# Designing a minibinder against an Aquitalea DUF5329 protein

Our target is a DUF5329 domain-containing protein from Aquitalea, or possibly one domain of it.

Target sequence: MSGDTMQKYGAALLLLVVQQALAMPTGVAGQEIQFLLDKIASSQCRFERSGSWYDAPTAVDHLKMKLDKAGDQVRSADDFIQGVASKSYLSGKPYHLACPGAPVQESALWLRAALKQYRQKH

Its site spans strand residues R49, S52 and Y54, a helical stretch bearing H62, M65, K66 and K69, and loops that include Q73, S88, Y89 and L90. A 91-residue minibinder meets this surface with its third helix.

Starting binder: LREQLEKLLKEKMELSERKKLALEKKPGHFEKIMAKAFREKDEIKADFAGKLDGFKSVEELEDAINFYADLVLLSAESKLKKAHKKEKAAQ

In silico complex, binder last:
């Protein structure tokens, strides 16, 4: 009984993701945001939000959910960092990350540095 | 652990209510839409209360509540801006 319930809700979740796949910005903004998400996904960093620490795949999923809800408000990678990836909307607390061999820092600073380097090469 | 989680849930719901009331007092269409979206979180409060055994720490519950609230508020803001664009285009 629980296995059938889990599959039923899982199928509904997949349908929602497909319908919401069009929320990504197009063009340069979409390319840069995808780069930032890929940078997070391929990192060995741990990601902090509201006192809890997450691995990279989980952090990416959380940011994709926020990006989808923000919709047309995100028109650039800069908007993505400032409005989605930098802090909680409700509490105002900044997000943090810690990568191997480096001190804890705000996620926004790490992402802005990555975006700057990406733009210098493209 | 369960008693700490119940206390945190109560504290976060009280904080959410205070923010909702502050939004309702602000003049403007935007603030009223946001306050309405925040009030519709009563189902969320019941859902979190029923799932307390799934959280391993107070910080985990606090994060889940804050993250869900962020999703609701971001969605409400997006819908408001779309409605304003549609109204301006119709004029």
């Amino acid at each position: 009984m629980s296995g059938d319930t889990m599959q039923k809700y899982g199928a509904a979740l997949l349908l929602l993701v497909v319908q919401q796949a069009l929320a990504m910005p197009t063009g340069v903004a979409g390319q840069e945001i995808q780069f930032l998400l890929d940078k997070i996904a391929s990192s060995q960093c741990r990601f902090e939000r509201s006192g809890s620490w997450y691995d990279a795949p989980t952090a990416v999923d959380h940011l994709k959910m926020k990006l989808d809800k923000a919709g047309d408000q995100v028109r650039s990678a800069d908007d993505f960092i400032q409005g989605v990836a930098s802090k909680s909307y409700l509490s105002g607390k900044p997000y943090h990350l810690a990568c191997p061999g480096a001190p804890v820092q705000e996620s926004a600073l790490w992402l802005r540095a990555a975006l700057k380097q990406y733009r210098q090469k493209h | 652990l369960r008693e700490q989680l119940e206390k945190l849930l109560k504290e976060k719901m009280e904080l959410s209510e205070r923010k909702k009331l502050a939004l309702e007092k602000k003049p403007g269409h935007f603030e009223k839409i946001m306050a309405k979206a925040f009030r519709e979180k009563d189902e969320i409060k019941a859902d979190f209360a029923g799932k307390l055994d799934g959280f391993k720490s107070v910080e985990e519950l606090e994060d889940a509540i804050n993250f869900y609230a962020d999703l609701v508020l971001l969605s409400a803001e997006s819908k408001l801006k779309k409605a304003h664009k549609k109204e301006k285009a119709a004029q």

Every structure and outcome here comes from computer prediction, with nothing measured at the bench.

## 1. F38K

Binder F38, in helix 2, has no steady contact with the target. Is binding lost with F38K?

Yes, predicted binding declines, and we keep the starting design. The variant cannot be placed reliably on the target. No lost contact explains this, though the ring may support the binder's own fold.

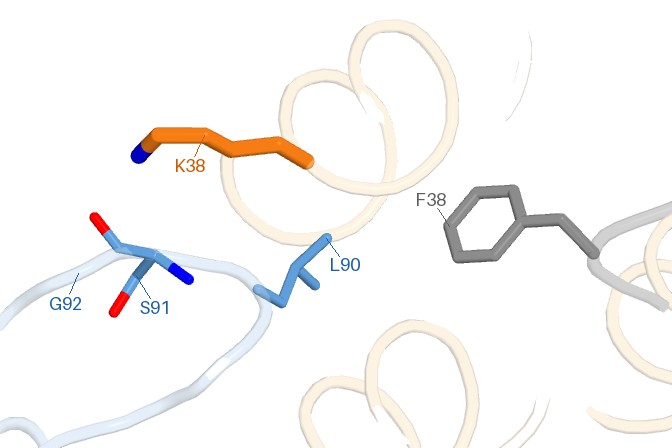
F38K overlaid on the earlier pose, with the old side chain gray, the new one orange, and target L90, S91 and G92 blue. Each close-up shows one of several predicted models, with close polar atoms joined by dashes; the discussion ignores those that don't recur across predictions.

## 2. E60P

Binder E60, early in helix 3, just grazes target S52. Would E60P disrupt binding?

Yes, modelled binding suffers, so E60 stays. No dependable complex emerges. Proline restricts the backbone and lacks an amide hydrogen, so it may distort the helix that faces the target.

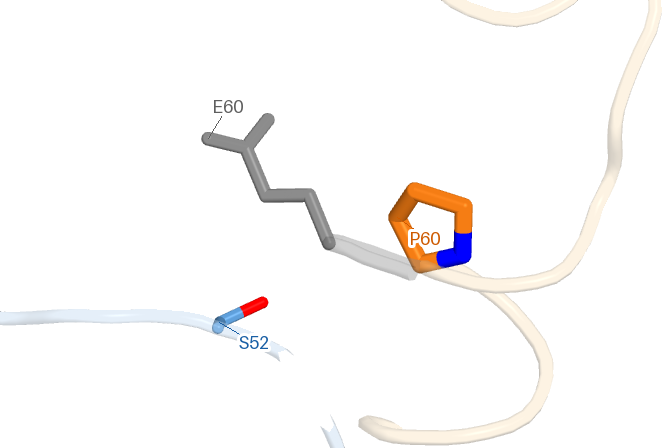
E60P overlaid on the earlier pose, beside target S52.

## 3. F67I

Binder F67, in helix 3, rests against target R49, H62, M65 and K66. How would you characterise the impact of F67I on the bound state?

The bound state is predicted to be destabilised, and we keep F67. The new arrangement is uncertain, but isoleucine, although hydrophobic, probably cannot span the surface that a flat ring covers.

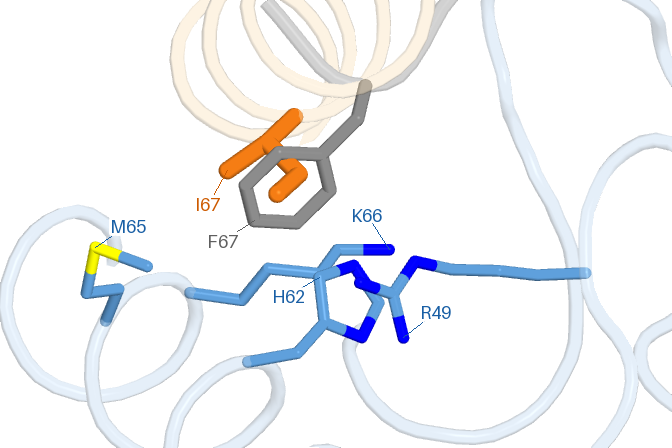
F67I among target R49, H62, M65 and K66.

## 4. E77R

Binder E77, in helix 3, lies against target Q73. Is E77R deleterious to binding?

No, it is predicted to be neutral, and is not carried forward. Arginine hydrogen-bonds to target Q73 and touches Y89. A long polar side chain of either charge seems acceptable here.

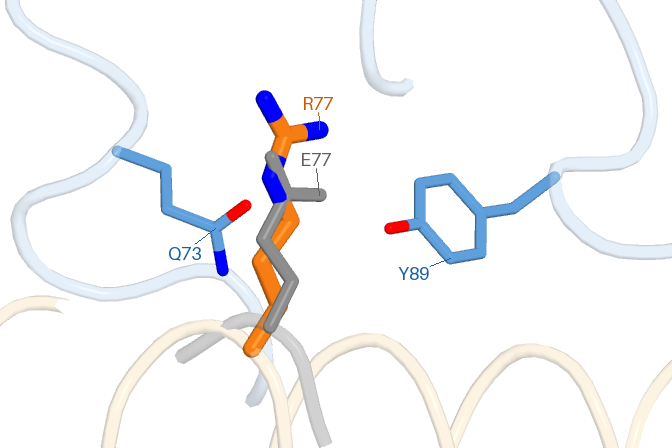
E77R beside target Q73 and Y89.

## 5. S16A and Y68E

Neither binder S16, in helix 1, nor Y68, in helix 3, touches the target consistently. Is binding lost with S16A and Y68E together?

No, predicted binding improves, and this becomes the best design so far. A16 brushes target L90, while E68 makes no lasting contact. Elsewhere, binder L15 now meets target L90, binder E62 forms a salt bridge with target K93, and binder N66 hydrogen-bonds to target S50. The helices may settle differently, but we cannot credit either substitution alone.

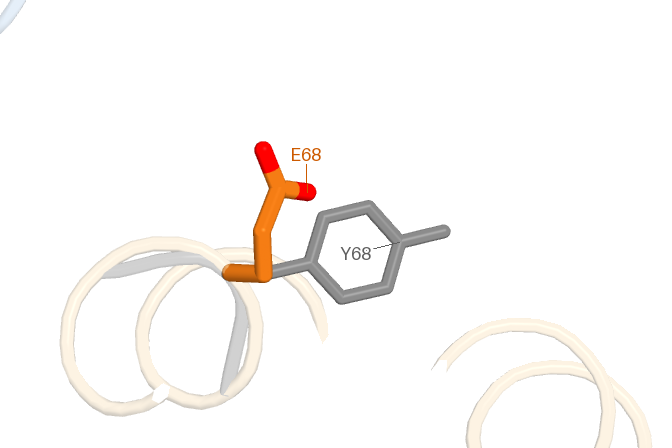
Y68E, with no target residue near enough to draw.

## 6. S75L

Binder S75, in helix 3, sits against target K69. Would S75L disrupt binding?

Yes, severely in the prediction, so S75 stays. No convincing binding position is found. Perhaps the helix passes too close to target K69 to leave room for leucine.

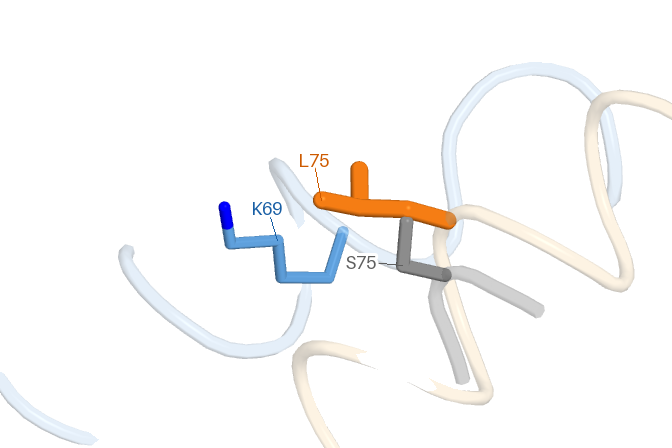
S75L overlaid on the earlier pose, beside target K69.

## 7. K86A

Binder K86, late in helix 3, has no regular partner on the target. What does K86A do to the bound state?

The computed bound state is essentially unaltered, and we retain K86. Alanine finds no partner either, suggesting that this side chain matters little to the interface.

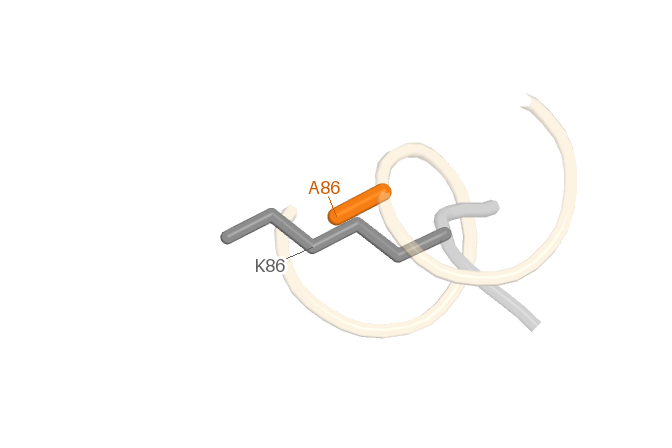
K86A, with no target residue close by.

## 8. K41M

Binder K41, in helix 2, makes no sustained target contact. Is K41M deleterious?

No, it is predicted to be advantageous, and joins the best design so far. Methionine does not engage the target either, so contacts leave the gain unexplained. Better packing within the binder is one possibility.

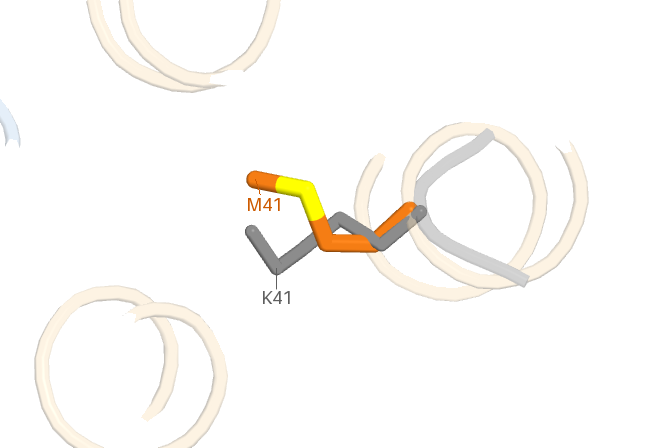
K41M, with the old binder overlaid on the new pose and no target residue nearby.

## 9. G54S

Binder G54, in helix 2, also lacks a steady target contact. Is binding lost with G54S?

No, predicted binding is preserved, and we stay with G54. Serine remains off the interface, which may be why it is tolerated. Binder K85 now approaches the similarly charged target R75, without an evident net cost.

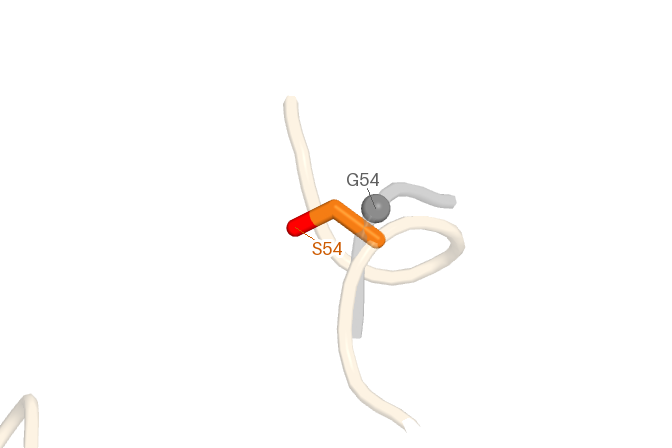
G54S, with no target residue in range.

## 10. F67E

Return to binder F67, whose ring lies against target R49, H62, M65 and K66. Would F67E disrupt binding?

Yes, modelled binding falls sharply, and F67 stays. Glutamate forms a salt bridge with target R49 and hydrogen bonds with H62 and Y95, but gives up M65 and K66. Binder D63 also loses its packing against target S50 and S52. Together with F67I, this suggests a need for a broad nonpolar surface that new polar bonds cannot replace.

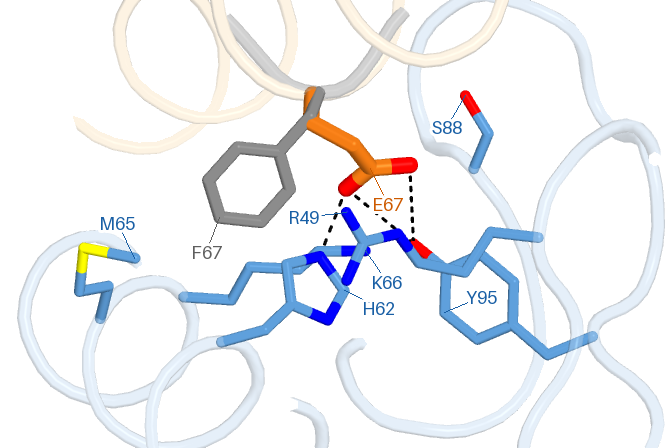
F67E among target R49, H62, M65, K66, S88 and Y95.

## 11. L74E

Binder L74, in helix 3, nestles among target K66, K69, A70 and Y89. How does L74E affect the bound state?

It is predicted to be strongly destabilised, so we keep L74. No trustworthy arrangement emerges. Lysines carry their charge at the tip of a hydrocarbon chain, and leucine probably covers those chains, where glutamate would be costly to bury.

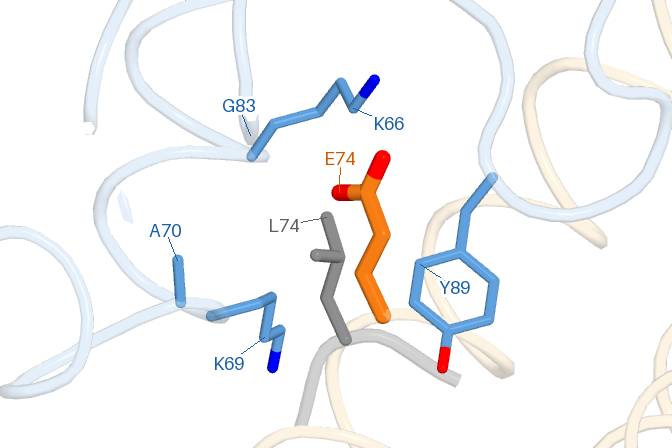
L74E overlaid on the earlier pose, among target K66, K69, A70, G83 and Y89.

## 12. K20I

Binder K20, in helix 1, has no persistent contact with the target. Is K20I deleterious?

No, the computed advantage is large, and this becomes the best design so far. Isoleucine makes no steady target contact itself, but binder D63 gains a hydrogen bond to target S52, and binder K85 nears target R75, a like charge. These changes hardly explain so large a gain; isoleucine may steady the helical bundle.

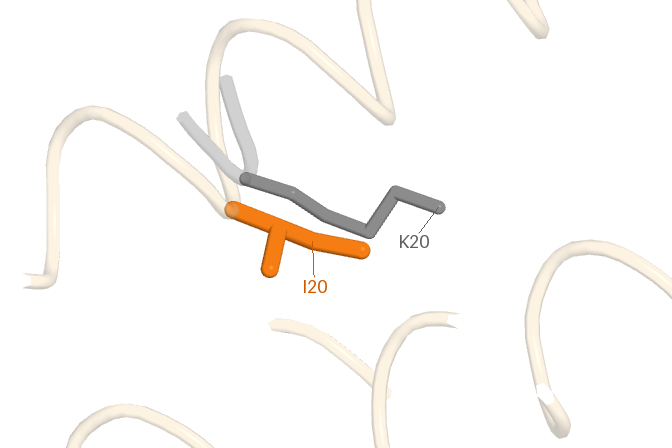
K20I, with no target residue near enough to show.

## 13. A16M

Binder A16, in helix 1, only brushes target L90. Is binding lost with A16M?

No, it is expected to hold about level, and A16 remains. Methionine touches target L90 just as lightly, so its flexible chain seems to fit without adding useful contact.

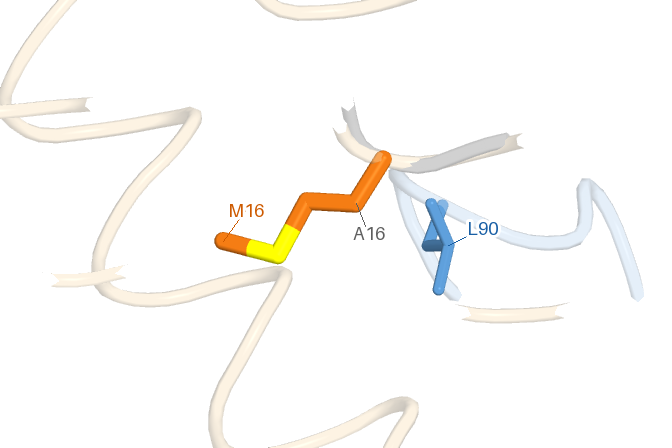
A16M beside target L90.

## 14. D63S

Binder D63, in helix 3, contacts target R49, S50, S52 and Y54, with a salt bridge to R49 and hydrogen bonds to S52 and Y54. Would D63S disrupt binding?

No, predicted binding looks undisturbed, though we keep D63. Serine hydrogen-bonds to target Y54 and R49, with backbone atoms also linking it to R49. These bonds apparently compensate for the lost salt bridge.

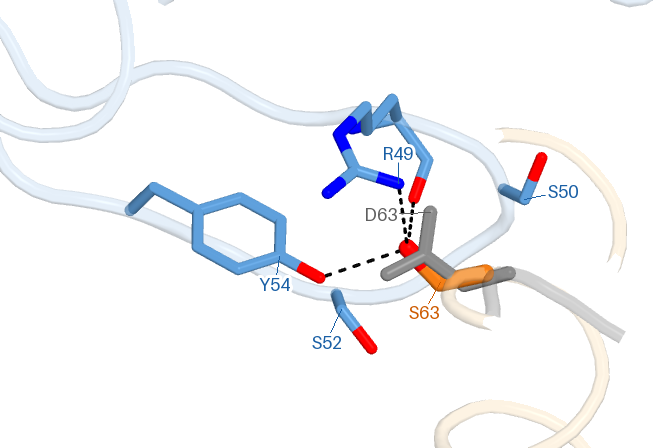
D63S among target R49, S50, S52 and Y54.

## 15. L71K

Binder L71, in helix 3, leans on target M65, K66 and K69. How would you characterise the impact of L71K?

The modelled bound state is greatly destabilised, and L71 stays. Lysine keeps only the contact with target K69. Binder D63 loses target S52 and binder F67 loses target R49, although binder D70 now touches target K66. The likely cause is lost hydrophobic packing, compounded by placing a positive charge beside two lysines.

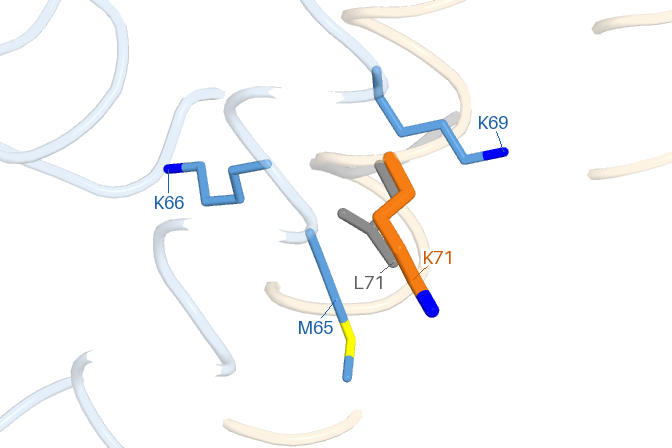
L71K beside target M65, K66 and K69.

## 16. A16Y

Consider binder A16 again, with its glancing contact to target L90. Is A16Y deleterious?

Yes, it is predicted to be highly deleterious, and we keep A16. The binder's placement becomes unreliable. Since serine, alanine and flexible methionine are all accommodated, the rigid ring may crowd the target loop or the binder's own helices.

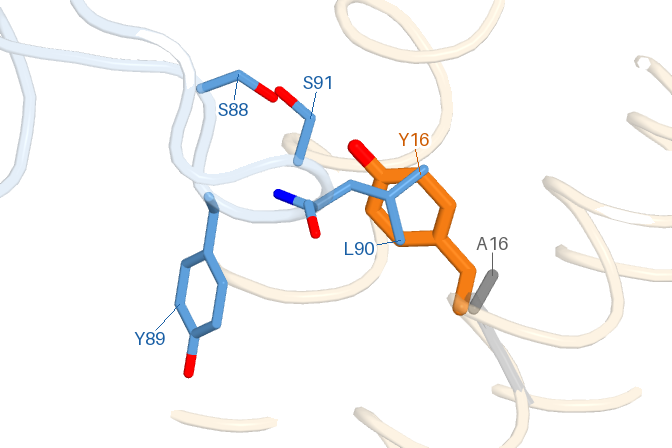
A16Y overlaid on the earlier pose, near target S88, Y89, L90 and S91.

## What does this target want from a binder?

The best design overall carries S16A, K20I, K41M and Y68E. It is predicted to bind far better than the start, with a confidently modelled interface.

Final binder: LREQLEKLLKEKMELAERKILALEKKPGHFEKIMAKAFREMDEIKADFAGKLDGFKSVEELEDAINFEADLVLLSAESKLKKAHKKEKAAQ

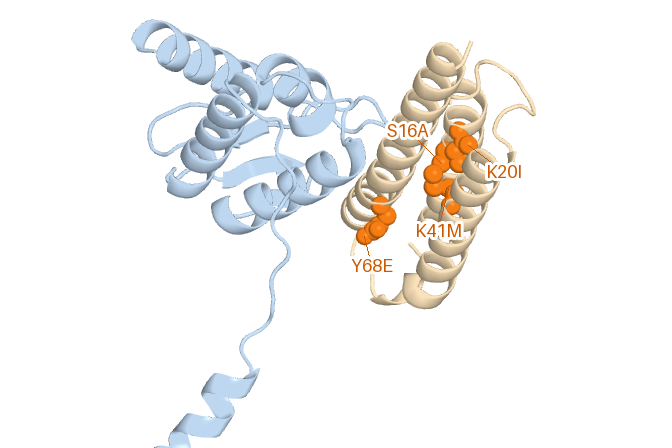
The final complex, with the target pale blue, the binder pale orange, and side chains that differ from the start as orange spheres.

The predictions favor a helix with a hydrophobic centre: an aromatic ring at binder position 67 and leucines at 71 and 74, covering the target surface around M65, K66 and K69. On either side, they favor a hydrogen-bonding aspartate or serine at binder 63 and a small residue at 75, while 77 accepts glutamate or arginine.

Other modelled contacts go untested by substitution. Binder D70 hydrogen-bonds to the target's S88–L90 loop and forms a salt bridge with K66. Binder L15, K19, A69 and L73 gather around target L90, and binder E62 and K82 pair with target K93 and D72, respectively.

Beyond the main contacts, the predictions favor binder I20, M41, F38 and the pairing of A16 with E68, possibly because they support the fold. They disfavor proline at binder 60, tyrosine at 16, leucine at 75 and isoleucine at 67. They also weigh heavily against the charges tried at 67, 71 and 74, even where an opposite charge on the target lies close by.